Side-chain requirements for a nanobody against the Clostridium botulinum DNA polymerase III beta subunit

The site considered here, on DNA polymerase III subunit beta from Clostridium botulinum, poses a problem of mixed chemistry. Its largely helical surface interleaves acidic, basic and hydrophobic side chains, so a binder has to cover nonpolar patches while finding partners for charges of both signs. All structures are modelled, and every effect on binding is a prediction rather than a measurement.

Target sequence: MKFIISRKDLLNRLNGISEAITNSSSEALLKDIVIVAGYNTLYLMGKYLDFKITLQTNCEVLEVGTILVESEIFKNIIEDIDDDYITVKSFDHNCINISSINSNLNIFTKNITTYL

Starting nanobody: QVQLVESGGGLVQPGGSLRLSCAASGIKYRIKSAGWYRQAPGKQRELVARSISEKLLIYADSVKGRFTISRDNDKSTVYLQMNSLKPEDTAVYYCNIKERPSGSYDIYNSWGQGTQVTVSS

Numbering is sequential along each chain and follows no antibody scheme. At the outset, the nanobody's Lys32, Ser33, Arg50, Lys98, Arg100 and Asn109 face the target's acidic Glu79, Asp80 and Asp82. Its Ile52, Leu56 and Ile58 in CDR2 lie around target Ile77 and Leu105, while its Tyr105 in CDR3 reaches target Arg7 and Asn15. Each mutant is built on and compared with the baseline, the best design so far. All replacements are in the nanobody.

The CDR2 mutant I52V/I58L scores below the baseline. Ile52 normally packs against target Asn76, Ile77 and Asp80, and Ile58 against target Leu105, but the mutant cannot be placed reliably. Both replacements are conservative, which suggests that shape matters here as well as hydrophobicity.

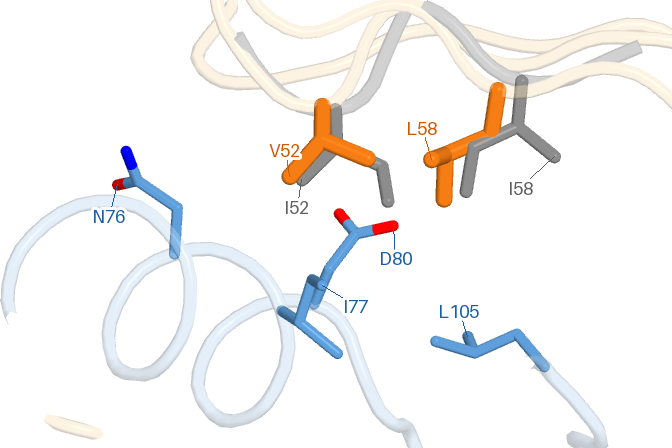
I52V and I58L beside target Asn76, Ile77, Asp80 and Leu105, with old side chains gray, new ones orange and target residues blue. Here and below, any dashes link polar atoms that lie close in one sampled model; only those that persist from model to model count as bonds in the text.

With I52L and I107R, the design scores about level with the baseline, which is retained. Leu52 keeps target Asn76 and Asp80 but loses Ile77, while nanobody Leu56 picks up target Glu72. In CDR3, Arg107 replaces a marginally engaged isoleucine and hydrogen-bonds to the backbone of target Glu79 and Ile81, but approaches the like-charged target Arg7. Gains and costs may cancel.

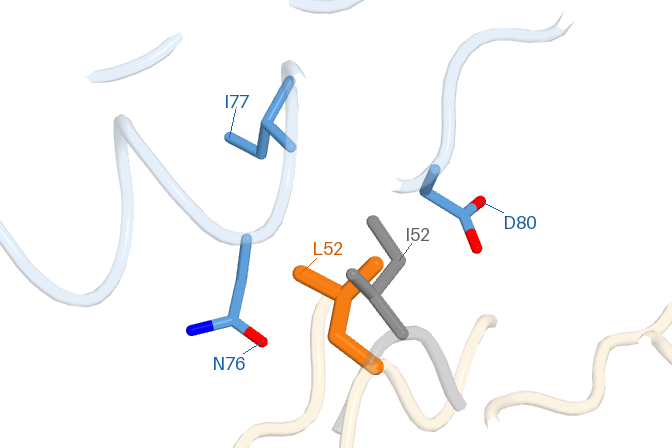
I52L beside target Asn76, Ile77 and Asp80.

Combining S53G with Y105H gives a mutant that scores below the baseline. Ser53 only grazes target Asn76, whereas Tyr105 makes a backbone hydrogen bond to target Arg7 and both packs against and hydrogen-bonds to target Asn15. No dependable arrangement emerges for the mutant. Glycine could loosen CDR2, or histidine could fit its site poorly.

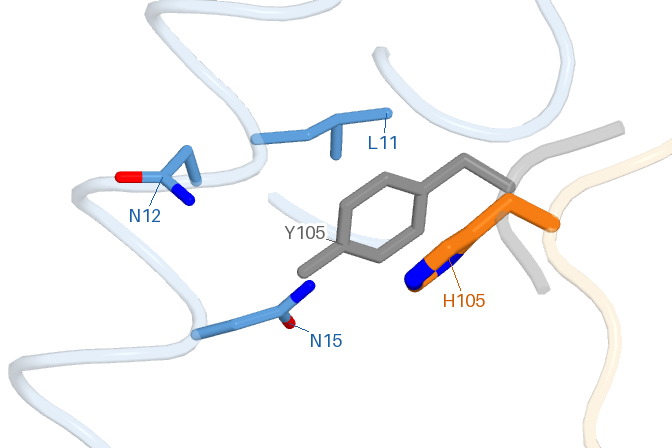
Y105H beside target Leu11, Asn12 and Asn15.

R50K/K98N scores below the baseline. Arg50 in CDR2 and Lys98 in CDR3 form salt bridges with target Asp80 and Asp82, respectively, and after replacement the binding mode is uncertain. Lysine keeps the charge at position 50 but lacks arginine's broad hydrogen-bonding group, and asparagine removes the charge at 98. Either could weaken pairing with the acids.

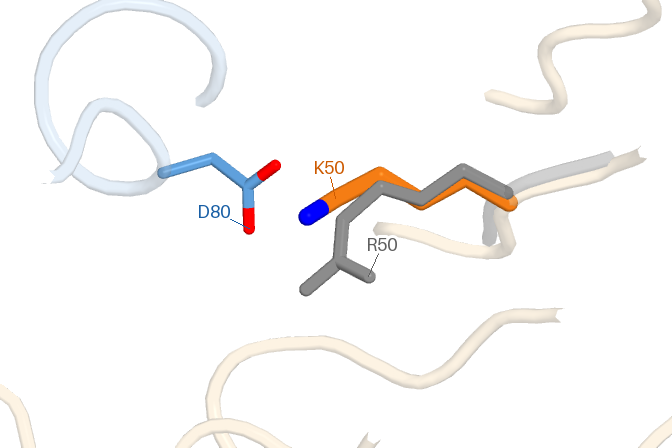
R50K near target Asp80, with the mutant laid onto the earlier design's pose.

Three CDR3 replacements, Y105P, Y108K and N109K, score neither clearly above nor below the baseline and are not kept. Proline gives up the tyrosine's contacts with target Arg7 and Asn15, and position 108 stays unengaged. Lys109 turns a hydrogen bond with target Asp82 into a salt bridge, and nanobody Lys98 gains another with target Asp80. Better charge pairing may offset the lost contacts.

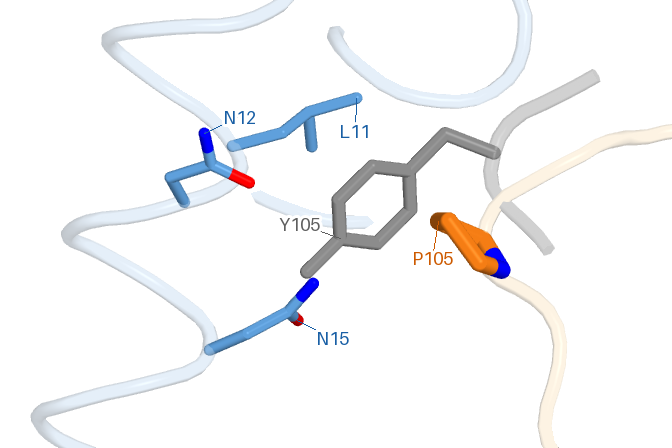
Y105P beside target Leu11, Asn12 and Asn15.

The L56N/I107V mutant scores below the baseline. Leu56 rests on target Ile77, while Ile107 only brushes target Arg7, Glu79 and Asp82. The mutant's position is unresolved, but a polar amide is plausibly a poor substitute for leucine against an aliphatic partner.

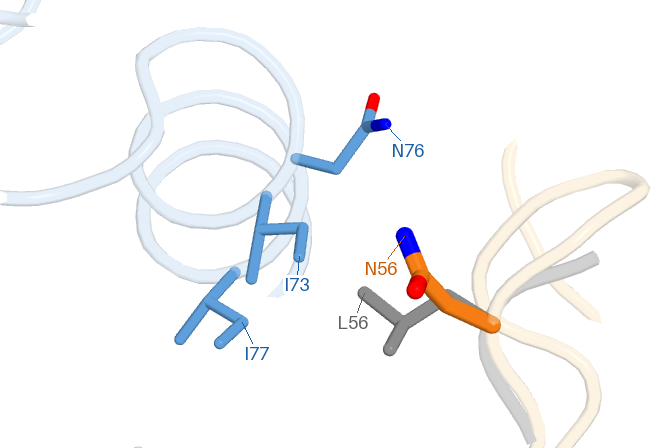
L56N near target Ile73, Asn76 and Ile77, with the mutant laid onto the earlier design's pose.

R50Y together with L56R scores far below the baseline, and no credible complex is obtained. Tyrosine cannot reproduce the Arg50 salt bridge to target Asp80, and arginine brings a charge to where Leu56 covers target Ile77. The pair preserves net charge, so the placement of charge probably matters more than its total.

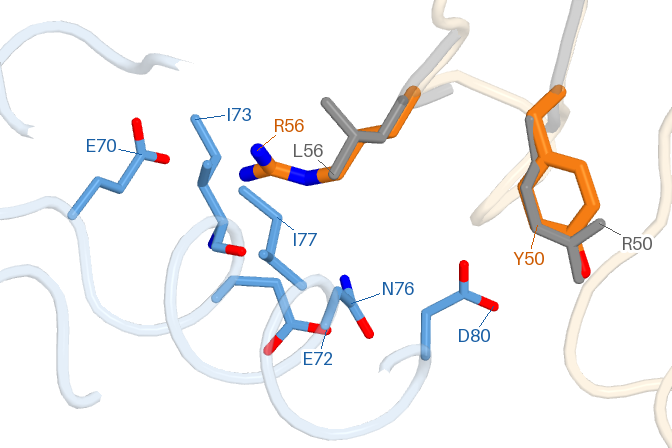
L56R and R50Y near target Glu72, Ile73, Asn76, Ile77 and Asp80, with the mutant laid onto the earlier design's pose.

Pairing I52V with R100G yields a design that scores below the baseline. Valine offers less surface to target Asn76, Ile77 and Asp80, and glycine removes the CDR3 salt bridge from Arg100 to target Glu79. The mutant has no well-defined placement. I52V has now accompanied two losses, though never alone.

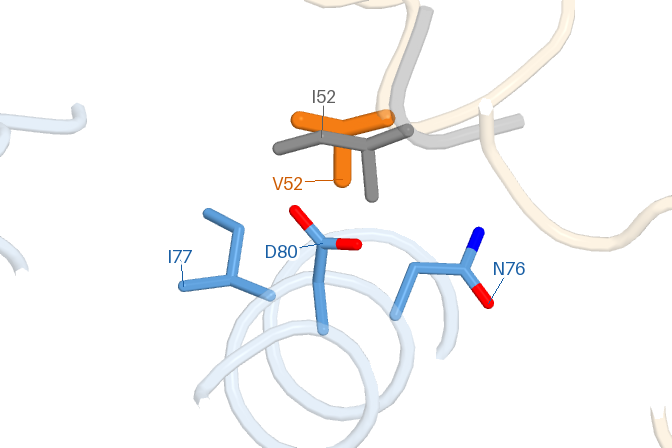
I52V beside target Asn76, Ile77 and Asp80.

The mutant K28I/Y105V/I107L scores far above the baseline and takes its place. Val105 keeps the backbone hydrogen bond to target Arg7 and trades the Asn15 contacts for packing on target Lys8 and Leu11. Leu107 lightly contacts target Glu79 and Asp80, and position 28 in CDR1 has no stable partner before or after. New salt bridges join nanobody Asp106 to target Arg7 and nanobody Lys98 to target Asp80. A compact side chain at 105 may let CDR3 settle against the helix, although the three contributions cannot be separated.

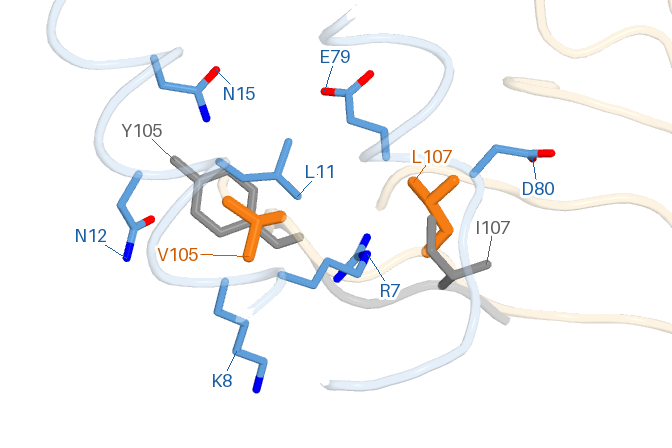
Y105V and I107L beside target Arg7, Lys8, Leu11, Asn12, Asn15, Glu79 and Asp80.

Against this baseline, R50T/R100Y scores far below. The two arginines pair with target Asp80 and Glu79, and the mutant carrying neutral residues in their place finds no convincing orientation. Leaving adjacent carboxylates without these counter-charges is a likely cause.

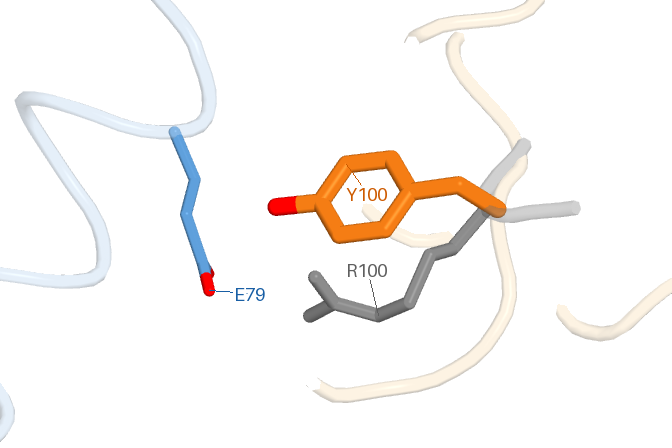
R100Y beside target Glu79.

Introducing I52R, V105I and L107F produces a mutant that scores far below the baseline. Arginine puts a long, charged chain where Ile52 packs on target Asn76, Ile77 and Asp80. The other replacements add bulk, at 105 against target Lys8 and Leu11 and at 107 near target Glu79. Crowding is possible, but the modelled complex is too uncertain to locate it.

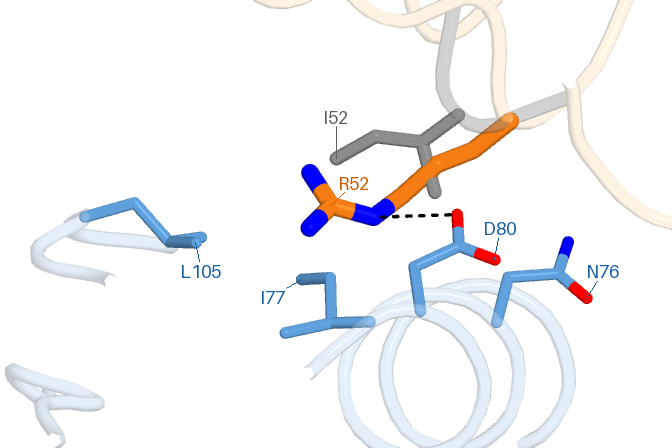
I52R beside target Asn76, Ile77, Asp80 and Leu105.

L56Y/D106L scores far below the baseline, with no trustworthy binding geometry. Leucine at 106 cannot form the salt bridges that aspartate makes with target Arg7 and Lys8, and tyrosine puts a larger, partly polar ring where Leu56 meets target Ile77. Either change could account for the loss.

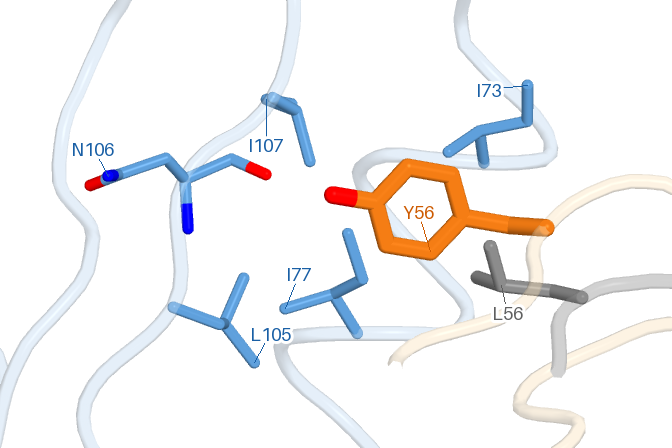
L56Y beside target Ile73, Ile77, Leu105, Asn106 and Ile107.

With I58T and Y108K, the design scores above the baseline, and both replacements are carried forward. Ile58 has no persistent contact in the outgoing baseline, whereas Thr58 packs on target Leu105. Position 108 has no steady partner as either residue. Threonine's smaller branched side chain may suit the rim of the interface, but this single contact is thin evidence for the cause.

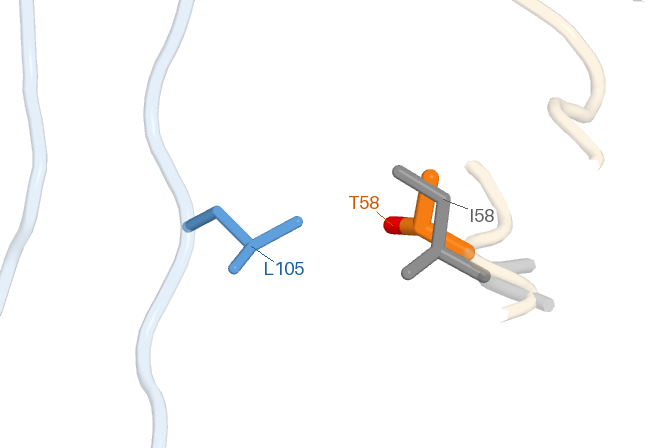
I58T beside target Leu105.

The combination T58I/V105Y/L107R scores far below the baseline. Position 58 packs on target Leu105 either way. Tyr105 regains target Asn15 but loses the packing on Leu11 and the backbone bond to Arg7. Arg107 forms a salt bridge with target Asp84 and hydrogen bonds to the backbone of Ile81 and Asp82, yet presses against the positive target Arg7. Nanobody Lys32 also gains packing on target Glu79. These additions apparently fail to repay the disturbance around target Arg7 and Leu11.

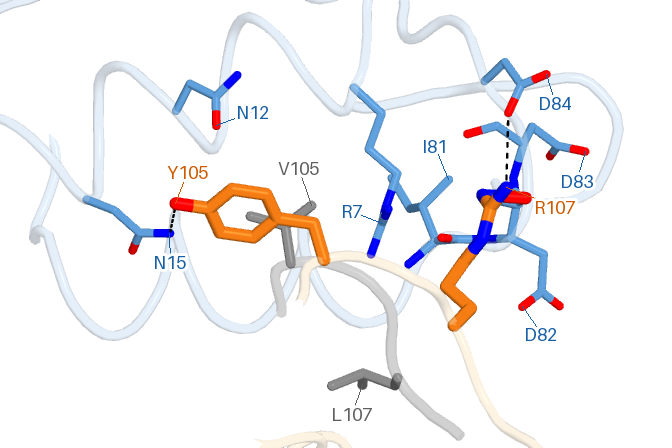
V105Y and L107R beside target Arg7, Asn12, Asn15, Ile81, Asp82, Asp83 and Asp84.

I52P with L107F scores far below the baseline and leaves the complex poorly defined. Proline constrains the CDR2 backbone and lacks isoleucine's reach toward target Asn76, Ile77 and Asp80. Phenylalanine enlarges a residue that lies just beside target Glu79 and Asp80. Both mutants containing it also alter position 52, so its own effect is unknown.

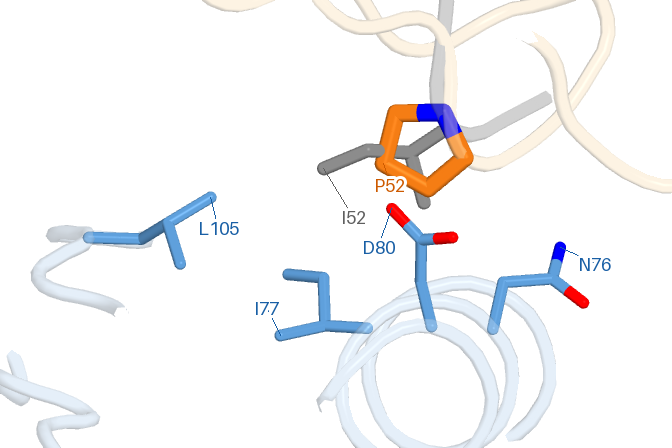
I52P beside target Asn76, Ile77, Asp80 and Leu105.

The CDR2 replacements S53Y and L56F score below the baseline. Where serine only skims target Asn76, Tyr53 packs on target Glu72, Ile73 and Asn76. Phe56 keeps target Ile77 and adds target Ile107, and nanobody Lys55 gains a salt bridge with target Glu72. The contacts do not explain the decline, and a broader interface is evidently no guarantee of stronger predicted binding.

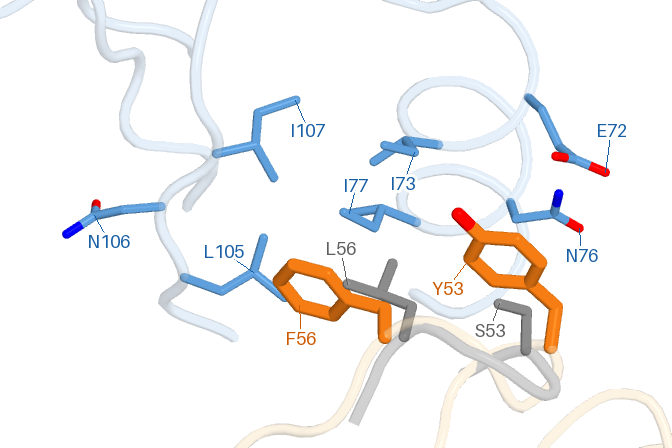
L56F and S53Y beside target Glu72, Ile73, Asn76, Ile77, Leu105, Asn106 and Ile107.

P101D/N109S, in CDR3, scores above the baseline and becomes the new one. Position 101 has no stable target contact as proline or aspartate, and serine gives up the faint contact between Asn109 and target Asp82. Direct contacts leave the gain unexplained, although a change in loop conformation is conceivable.

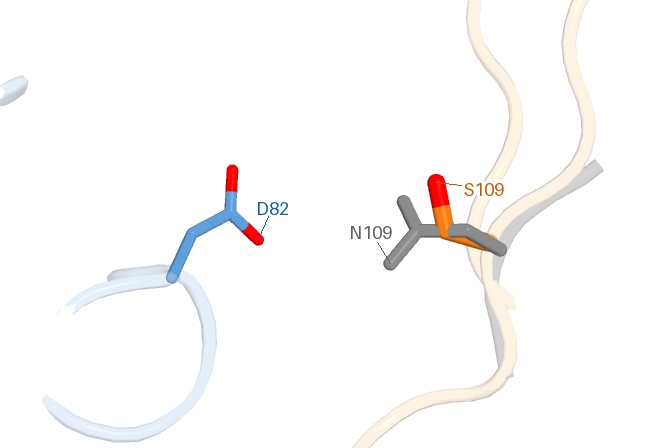
N109S beside target Asp82.

The mutant T58I/S102G/V105Y scores below the baseline. Positions 58 and 102 make no lasting contact before or after replacement. Tyr105 retains the backbone bond to target Arg7 but exchanges valine's packing on target Lys8 and Leu11 for contacts with Asn15. This is consistent with a preference for valine, though both returns to tyrosine also include T58I.

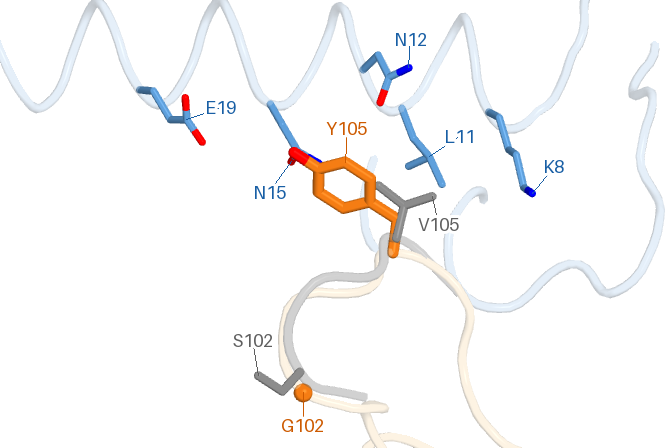
V105Y and S102G, with target Lys8, Leu11, Asn12, Asn15 and Glu19.

S33Q combined with R50Y scores far below the baseline. Ser33 in CDR1 hydrogen-bonds to target Asp80, the same carboxylate that pairs with Arg50, and the mutant cannot be positioned with confidence. Glutamine may be too long for the serine's place, and tyrosine supplies no charge, so both interactions are probably compromised.

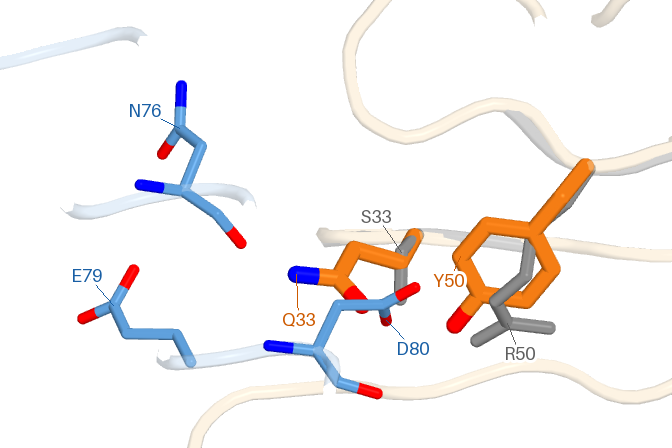
S33Q and R50Y near target Asn76, Glu79 and Asp80, with the mutant laid onto the earlier design's pose.

The best design overall carries K28I, I58T, P101D, Y105V, I107L, Y108K and N109S. It scores far above the starting nanobody, and its interface is predicted with confidence.

Final nanobody: QVQLVESGGGLVQPGGSLRLSCAASGIIYRIKSAGWYRQAPGKQRELVARSISEKLLTYADSVKGRFTISRDNDKSTVYLQMNSLKPEDTAVYYCNIKERDSGSVDLKSSWGQGTQVTVSS

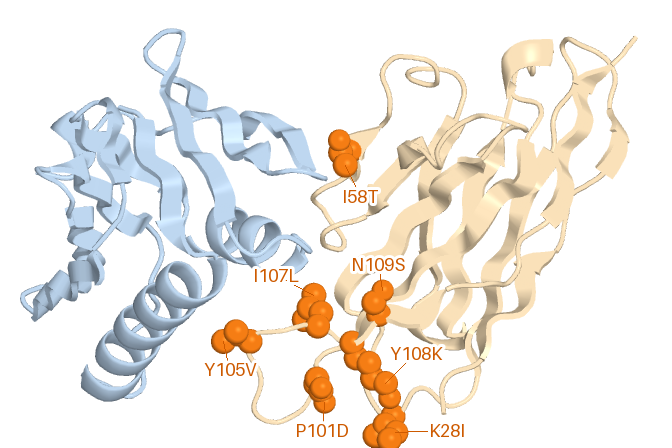
The final complex, with the target pale blue, the nanobody pale orange and side chains that differ from the start as orange spheres.

The predictions favor a binder that matches each group of target charges locally. Target Asp80 takes a hydrogen bond from nanobody Ser33 and salt bridges from Arg50 and Lys98, the latter also reaching target Asp82. Target Glu79 pairs with nanobody Lys32 and Arg100, while target Arg7 and Lys8 call for an acid, supplied by nanobody Asp106. Moderately sized aliphatic residues are favored for packing: nanobody Ile52 and Leu56 on target Ile77, Val105 on target Lys8 and Leu11 with its backbone bonded to Arg7, and Leu107 on target Glu79. The retained replacements at nanobody positions 28, 58, 101, 108 and 109 have no steady contact in the final model, so their roles are less clear.

The same predictions argue against replacing nanobody Arg50, even with lysine, or removing the charges at 98, 100 and 106. They also disfavor valine, proline or arginine at 52, polar or aromatic residues at 56, a return to tyrosine at 105, and extra bulk at 107. Because every mutant combines replacements, these preferences are inferences. Overall, the models favor preserved salt bridges and compact hydrophobic packing over larger side chains that merely touch more of the target.